Designing a nanobody against a ribosomal subunit interface protein

The binder covers a mostly helical surface of its target, a ribosomal subunit interface protein from Alphaproteobacteria. Acidic and basic side chains share this surface with small and aromatic ones. The structures and binding outcomes described here are all computed, and none of these binders has been made or tested.

The target sequence is: MTTPLEISFHGVDKSEALEARIQEKFARLHGHFDRITHARVVVSSPNRTDARAKMFTVKVDIGMPGQPPIVINSEGDYTDVFIALRDTFNAAQRKLDATAGKITNTAKRERARRKPAPNGAA

The starting nanobody is: QVQLQESGGGLEQAGDSLRLSCAASGLDVSKYNMGWFRQAPGKEREFVAYILGNGGTTYYTNSVKGRFTISRDNAKNTVYLQMNSLKPEDTAVYYCARDSRTPPYDDLDGDYYWGQGTQVTVSS

Structure prediction before any mutation:
């Protein structure tokens, strides 16, 4: 028995805005993949050597019936946690598309090179 | 053209109930993921509730779970937010939103189509 979405923070202050954004991102993902039964999202701020901007990583762990979990970690560290969430959830979508086994539409999208600039999120 | 028209906002007392409506034109609400967001003074717009087009599964931000209910009336092409047990911290402009294009989506971080907003004010 698990909750639909579990959110954990490590070295990062919990905030309503961040939790709401994670809930929103998962809702949108579930709208695309209706067989998702639960997810875990972990937001972390790893150790760093200087008092520069705080850095974030995001992990998304997605469960579906009768399948191994899908695990996505953000690539590298981010200064903007909301960009880390966007990129990690988009990677989760691509992996779910590939795992669903319907059609390899992920290869077509990668060829189209639709990735936005790192700082240009609307 | 797609249009979303919110209505039903007003001044309420804490503990009261209020139902917001979002009438849609230029789209079929049964085929889209729809949501409600709110923006309090001095704060960023935040997620409140979401309803999936493909089965009606609903999501809520933690602060409204058990108090608010999102629903859809396909015959009226309208999305609702039933707000019970209102609190002063629910005071905000409430926006109806349609998610991006029908599945498959362009991407999960695509923008929403927004309504004009309706003010909800809750006094102690």
């Amino acid at each position: 028995m698990t909750t639909p979405l579990e959110i954990s923070f490590h070295g990062v202050d919990k905030s309503e805005a961040l939790e709401a954004r994670i809930q929103e991102k998962f809702a949108r993902l579930h709208g695309h993949f209706d067989r998702i039964t639960h997810a875990r999202v972990v937001v972390s701020s790893p150790n760093r050597t200087d008092a520069r901007a705080k850095m974030f990583t995001v992990k998304v762990d997605i469960g579906m019936p009768g399948q191994p979990p899908i695990v996505i970690n953000s690539e590298g560290d981010y200064t903007d946690v909301f960009i880390a969430l966007r990129d990690t959830f988009n990677a989760a979508q691509r992996k779910l598309d590939a795992t669903a086994g319907k059609i390899t539409n992920t290869a077509k999208r990668e060829r189209a090179r639709r990735k936005p600039a790192p700082n240009g999120a609307a | 053209q797609v249009q979303l028209q919110e209505s039903g906002g007003g001044l309420e007392q804490a503990g009261d109930s209020l139902r917001l409506s979002c009438a849609a034109s230029g789209l079929d609400v049964s085929k889209y993921n729809m949501g409600w967001f709110r923006q309090a003074p001095g704060k960023e717009r935040e997620f409140v509730a979401y309803i999936l087009g493909n089965g009606g599964t609903t999501y809520y931000t933690n602060s409204v779970k058990g108090r608010f209910t999102i629903s859809r009336d396909n015959a009226k092409n309208t999305v609702y937010l039933q707000m019970n047990s209102l609190k002063p911290e629910d005071t905000a402009v409430y926006y109806c939103a349609r998610d991006s294009r029908t599945p498959p989506y362009d991407d999960l971080d695509g923008d929403y189509y927004w309504g004009q907003g309706t003010q909800v004010t809750v006094s102690s």

Numbering runs sequentially along each chain, not by an antibody scheme. At the start, the binder's framework rests on target Gln23 and Glu24. Of its three variable loops, CDR2 lies along the stretch from Phe26 to Gly31, and CDR3 reaches from Glu24, Arg28 and His32 across to Phe89 and Gln93. Each candidate is built on the best design so far and compared with it.

Here is the call for N33R/Y105R/G110R: predicted binding is down. Beforehand, binder Asn33 in CDR1 grazes target Gly31, while in CDR3 Tyr105 rests on target His32 and the Gly110 backbone hydrogen-bonds to target Arg28. The candidate has no reliable pose. Three new positive charges may suit the surroundings of Arg28 poorly, but no single swap can be blamed.

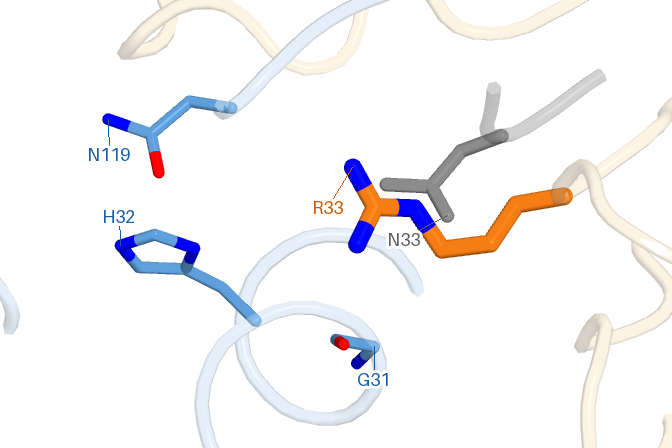
N33R near target Gly31 and His32, with the old side chain gray, the new one orange and target residues blue. Dashes in these pictures mark polar contacts in a single prediction; only those that persist from model to model count as bonds in the text.

Y50E/D111E makes predicted binding far weaker. Binder Tyr50 in CDR2 lies against target Ala27 and Arg28, and Asp111 in CDR3 only brushes Arg28. After the swaps, the binder cannot be placed with confidence. Losing the broad aromatic ring is a plausible cause, although lengthening the acid could also matter.

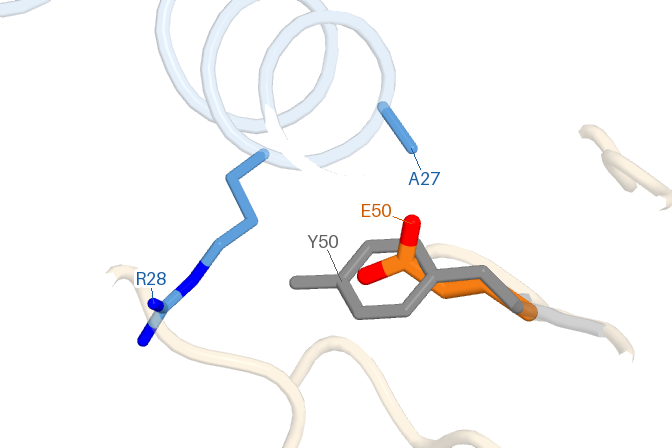
Y50E laid onto the earlier pose, beside target Ala27 and Arg28.

The T57Y/T102R/P103W variant is predicted to leave this binder better able to bind the target. In CDR2, Thr57 hardly reaches target His30, whereas Tyr57 packs against Met1, Pro4 and His30. In CDR3, Pro103 has no lasting contact, but Trp103 settles on target His32, Phe33 and Asp97. Binder position 102 has no steady partner either way. The pose shifts, and the two large rings probably help by covering more surface, though neither is tested alone. All three swaps are carried forward.

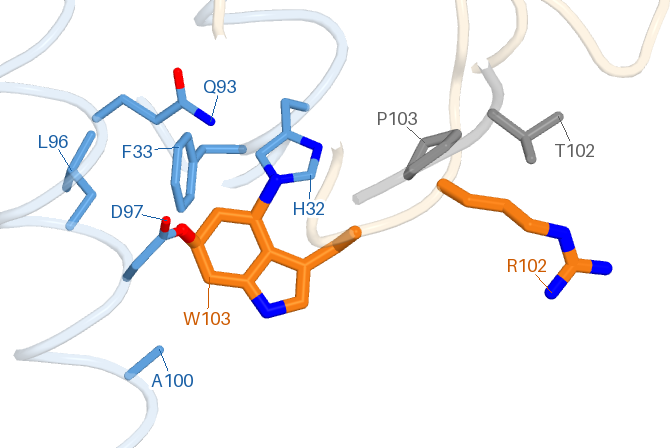
P103W and T102R, with target residues including His32, Phe33 and Asp97.

The modelled interaction of the Y59H/R101G variant gains strength over the best design so far. In CDR2, His59 keeps the tyrosine's packing on target Phe26 and Ala27 and its hydrogen bond to His30, and now packs against His30 too. Position 101 in CDR3 makes no steady contact before or after.

The pose shifts again. Framework Asn62 gains a hydrogen bond to target Gln23, and framework Glu46 meets target Ala20, though it also nears the like-charged Glu16. Binder Leu108 lets go of target Arg28 and Leu29. The smaller ring may fit more closely, or glycine may let CDR3 relax. Both swaps are kept.

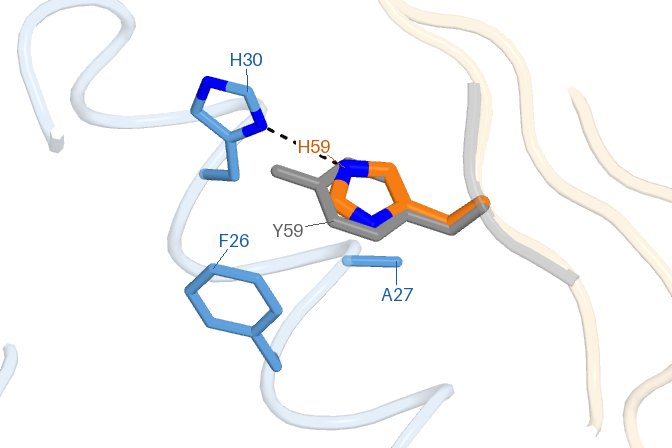
Y59H beside target Phe26, Ala27 and His30, with the old binder laid onto the new pose.

Here is the call for L108K: predicted binding is up. Leu108 in CDR3 by now leans on target Glu24, and the lysine replacing it has no steady partner. Its neighbour Asp107, however, gains a salt bridge to target Lys25 and packs against Arg86. The benefit therefore looks indirect, which is a reason to inspect the residues around any swap. Lys108 stays in the design.

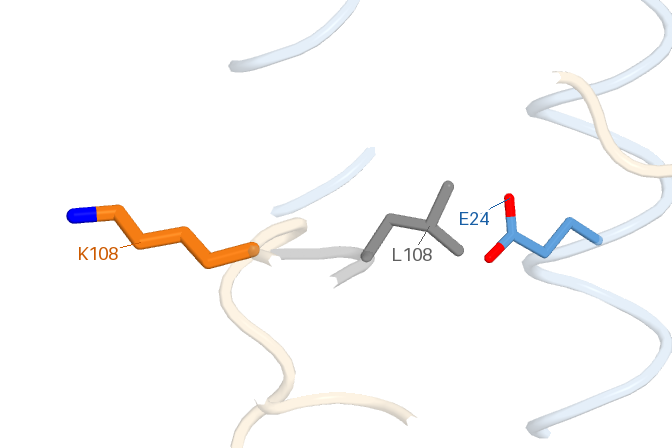
L108K beside target Glu24.

G56L/D99A makes modelled binding much weaker. Gly56 in CDR2 just grazes target Met1, while Asp99 in CDR3 forms a salt bridge with target Arg28. No dependable pose emerges for the candidate. Alanine cannot pair with a charge, which is the likelier problem, but a bulky leucine in place of glycine may contribute.

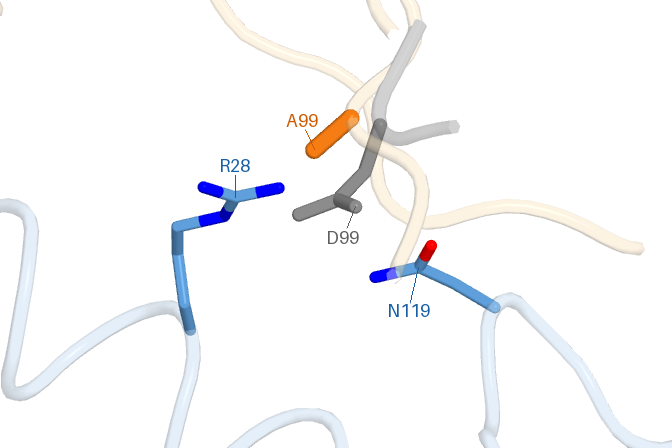
D99A laid onto the earlier pose, with target Arg28 and Asn119.

The P104G/D111G variant is expected to leave this binder less able to bind the target. Both swaps are in CDR3, where position 104 skims target Asn90 before and after. Asp111 now holds target Arg28 through a salt bridge, packing and a backbone hydrogen bond, whereas Gly111 scarcely reaches it.

The pose moves, and binder Gly110 gains a backbone hydrogen bond to Arg28. Against that, binder Ser63 loses its hydrogen bond to target Glu16, Tyr105 its packing on Arg28, and Asp107 its salt bridge to Lys25. The missing charge and a floppier loop could both be responsible.

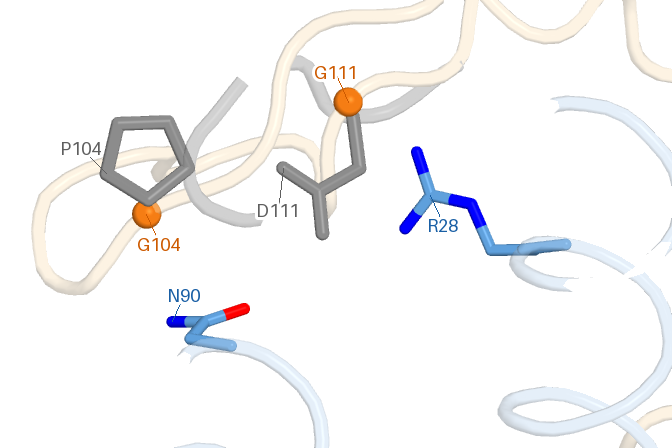
D111G and P104G, with target Arg28 and Asn90.

The computed interaction of the Y50R/S100T variant loses a great deal of strength against the best design so far. The swaps replace binder Tyr50, which covers target Ala27 and Arg28, and Ser100 in CDR3, which only brushes Arg28. The resulting pose is too uncertain to read, so the contacts cannot separate their effects.

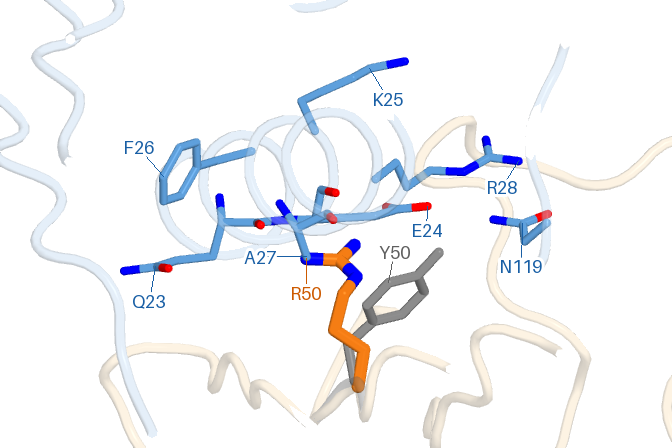
Y50R laid onto the earlier pose, along target Gln23 to Arg28.

Here is the call for Y50R alone: predicted binding is sharply down. Again there is no trustworthy pose, so this swap is enough to do the damage without S100T. Repulsion from target Arg28 is a tempting explanation, but the candidate carrying glutamate here also fares badly. Loss of the tyrosine's packing on Ala27 and Arg28 fits both replacements.

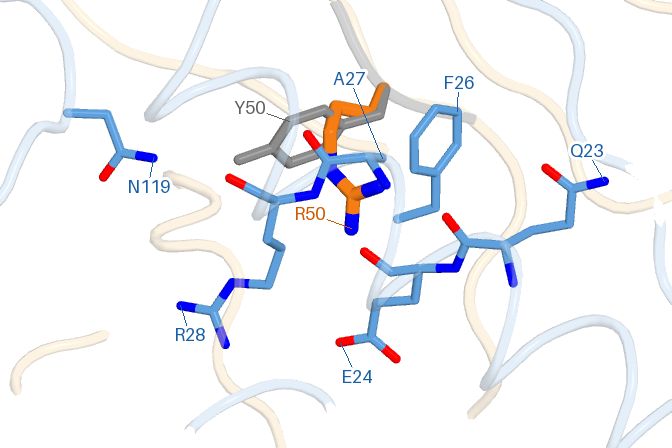
Y50R alone laid onto the earlier pose, near target Glu24, Ala27 and Arg28.

D99Q makes predicted binding far weaker. Glutamine can still form hydrogen bonds, but it is longer than aspartate and lacks the charge for a salt bridge to target Arg28. The binder finds no convincing placement. Together with the alanine candidate, this suggests that binder position 99 needs its negative charge.

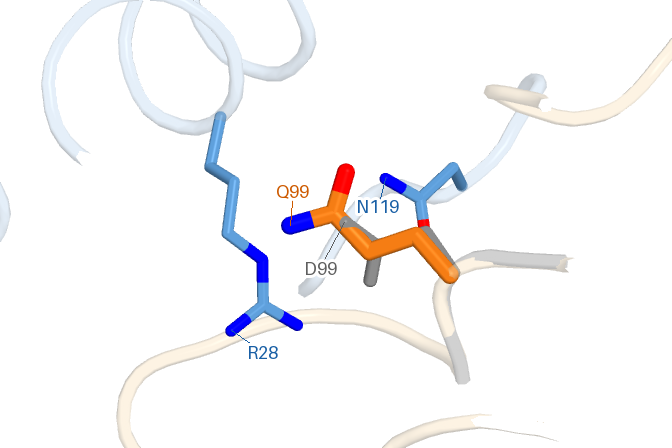
D99Q laid onto the earlier pose, with target Arg28 and Asn119.

The S100G/G101F variant is predicted to leave this binder less able to bind the target. In CDR3, position 100 still only brushes target Arg28, while Phe101 reaches target His32, where glycine has no steady contact. Binder Tyr105 also gains a hydrogen bond to His32, but framework Ser63 loses its hydrogen bond and packing with target Glu16. Gains at one end of the interface may come at the expense of the other.

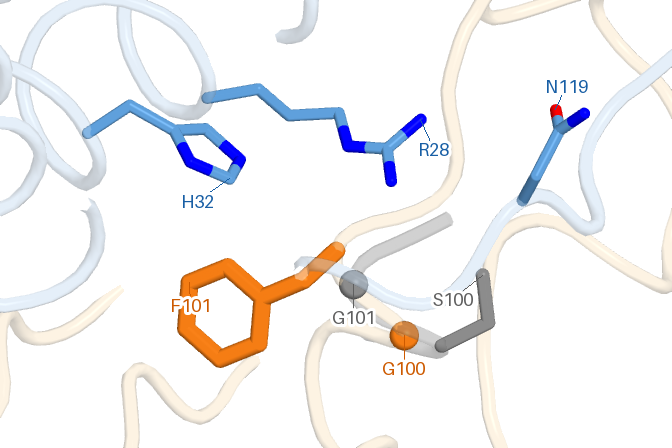
G101F and S100G, with target Arg28 and His32.

The modelled interaction of the Y105F variant keeps about the strength of the best design so far. Tyr105 in CDR3 lies on target Arg28 and makes a backbone hydrogen bond to Asn90. Phe105 lies on Arg28, Leu29 and Gln93, with the backbone bond now going to Gln93. The hydroxyl seems dispensable, but the swap is not carried forward.

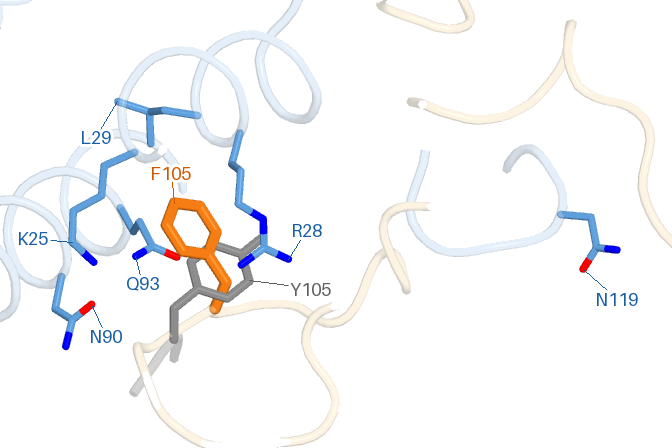
Y105F among target Arg28, Leu29, Asn90 and Gln93.

Here is the call for H59V: predicted binding is far down. Binder Val59 still meets target Ala27 and adds Gln23, but it gives up the histidine's packing on Phe26 and His30 and the hydrogen bond to His30. Tyrosine and histidine both supply that bond, so this site appears to prefer a ring with a polar group.

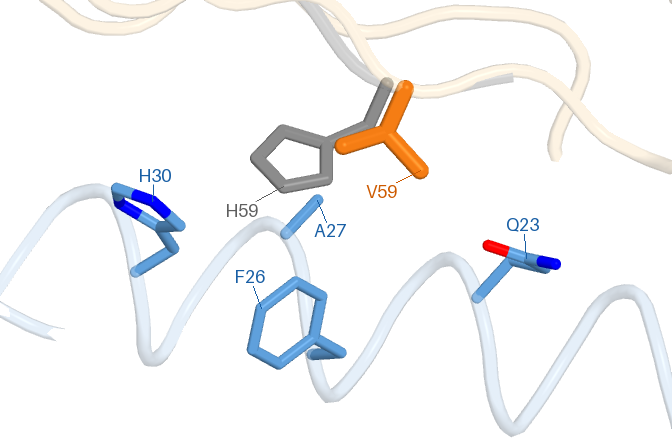
H59V with target Gln23, Phe26, Ala27 and His30.

G53D makes computed binding weaker. Position 53 in CDR2 has no steady target contact as either residue, yet framework Ser63 loses its hold on target Glu16. Local contacts do not explain the result. Glycine may allow a loop shape that aspartate disturbs.

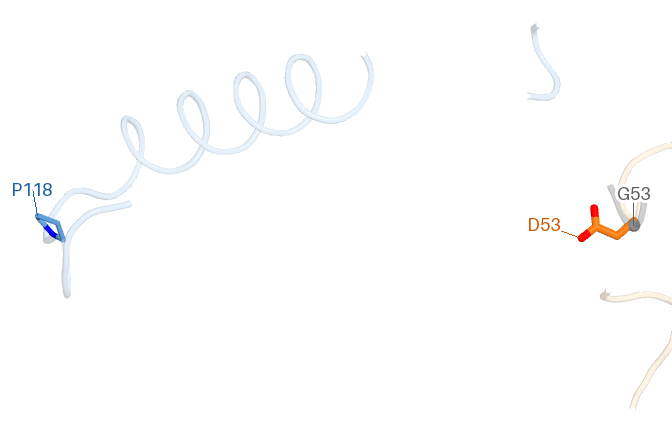
G53D with target Pro118.

The Y32W/Y112D variant is expected to leave this binder far less able to bind the target. Tyr32 in CDR1 has no lasting contact, but Tyr112 in CDR3 packs against and hydrogen-bonds to both target Glu24 and Arg28. The candidate yields no reliable pose. Y112D is the stronger suspect, since it removes the ring and could put an acid near Glu24, though it is not tested alone.

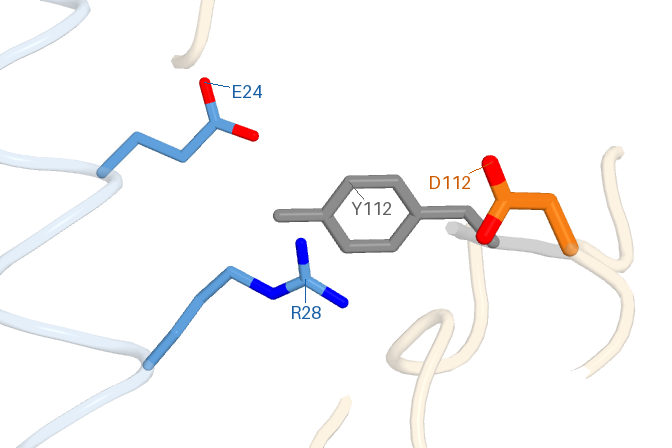
Y112D laid onto the earlier pose, beside target Glu24 and Arg28.

The best design overall carries T57Y/Y59H/R101G/T102R/P103W/L108K. It is predicted to bind far better than the start, and its interface is modelled with confidence.

Its sequence is: QVQLQESGGGLEQAGDSLRLSCAASGLDVSKYNMGWFRQAPGKEREFVAYILGNGGYTHYTNSVKGRFTISRDNAKNTVYLQMNSLKPEDTAVYYCARDSGRWPYDDKDGDYYWGQGTQVTVSS

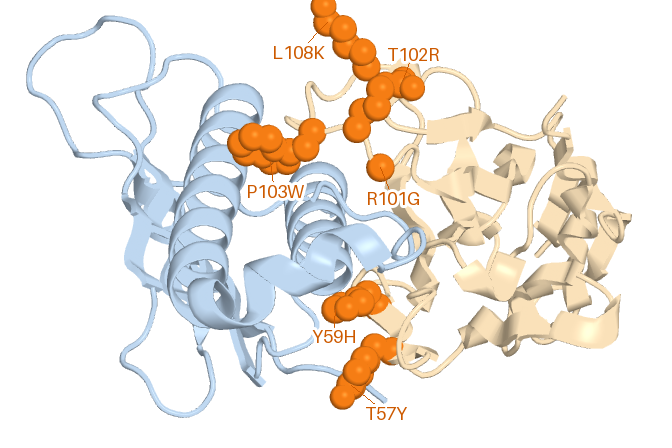
The whole final complex, with the target pale blue, the binder pale orange and side chains that differ from the start as orange spheres.

The predictions favor a binder that surrounds target Arg28 with acids and aromatic rings. Binder Asp99 and Asp111 supply the salt bridges, while Tyr50, Tyr112 and either tyrosine or phenylalanine at 105 supply packing. At binder position 59, they favor a hydrogen-bonding ring such as histidine against target Phe26, Ala27 and His30.

Around that core, large aromatics appear useful: binder Tyr57 covers target Met1 and His30, and Trp103 ends up on target Gln93 and Arg94. Binder Asp107, with lysine preferred to leucine beside it, pairs with target Arg21 and Lys25, and framework Arg38 and Ser63 hold target Glu16. The changes to avoid are neutralizing the acids that meet Arg28, trading the rings at 50, 59 or 112 for charged or small side chains, crowding arginines into the interface, and replacing Gly53 with an acid.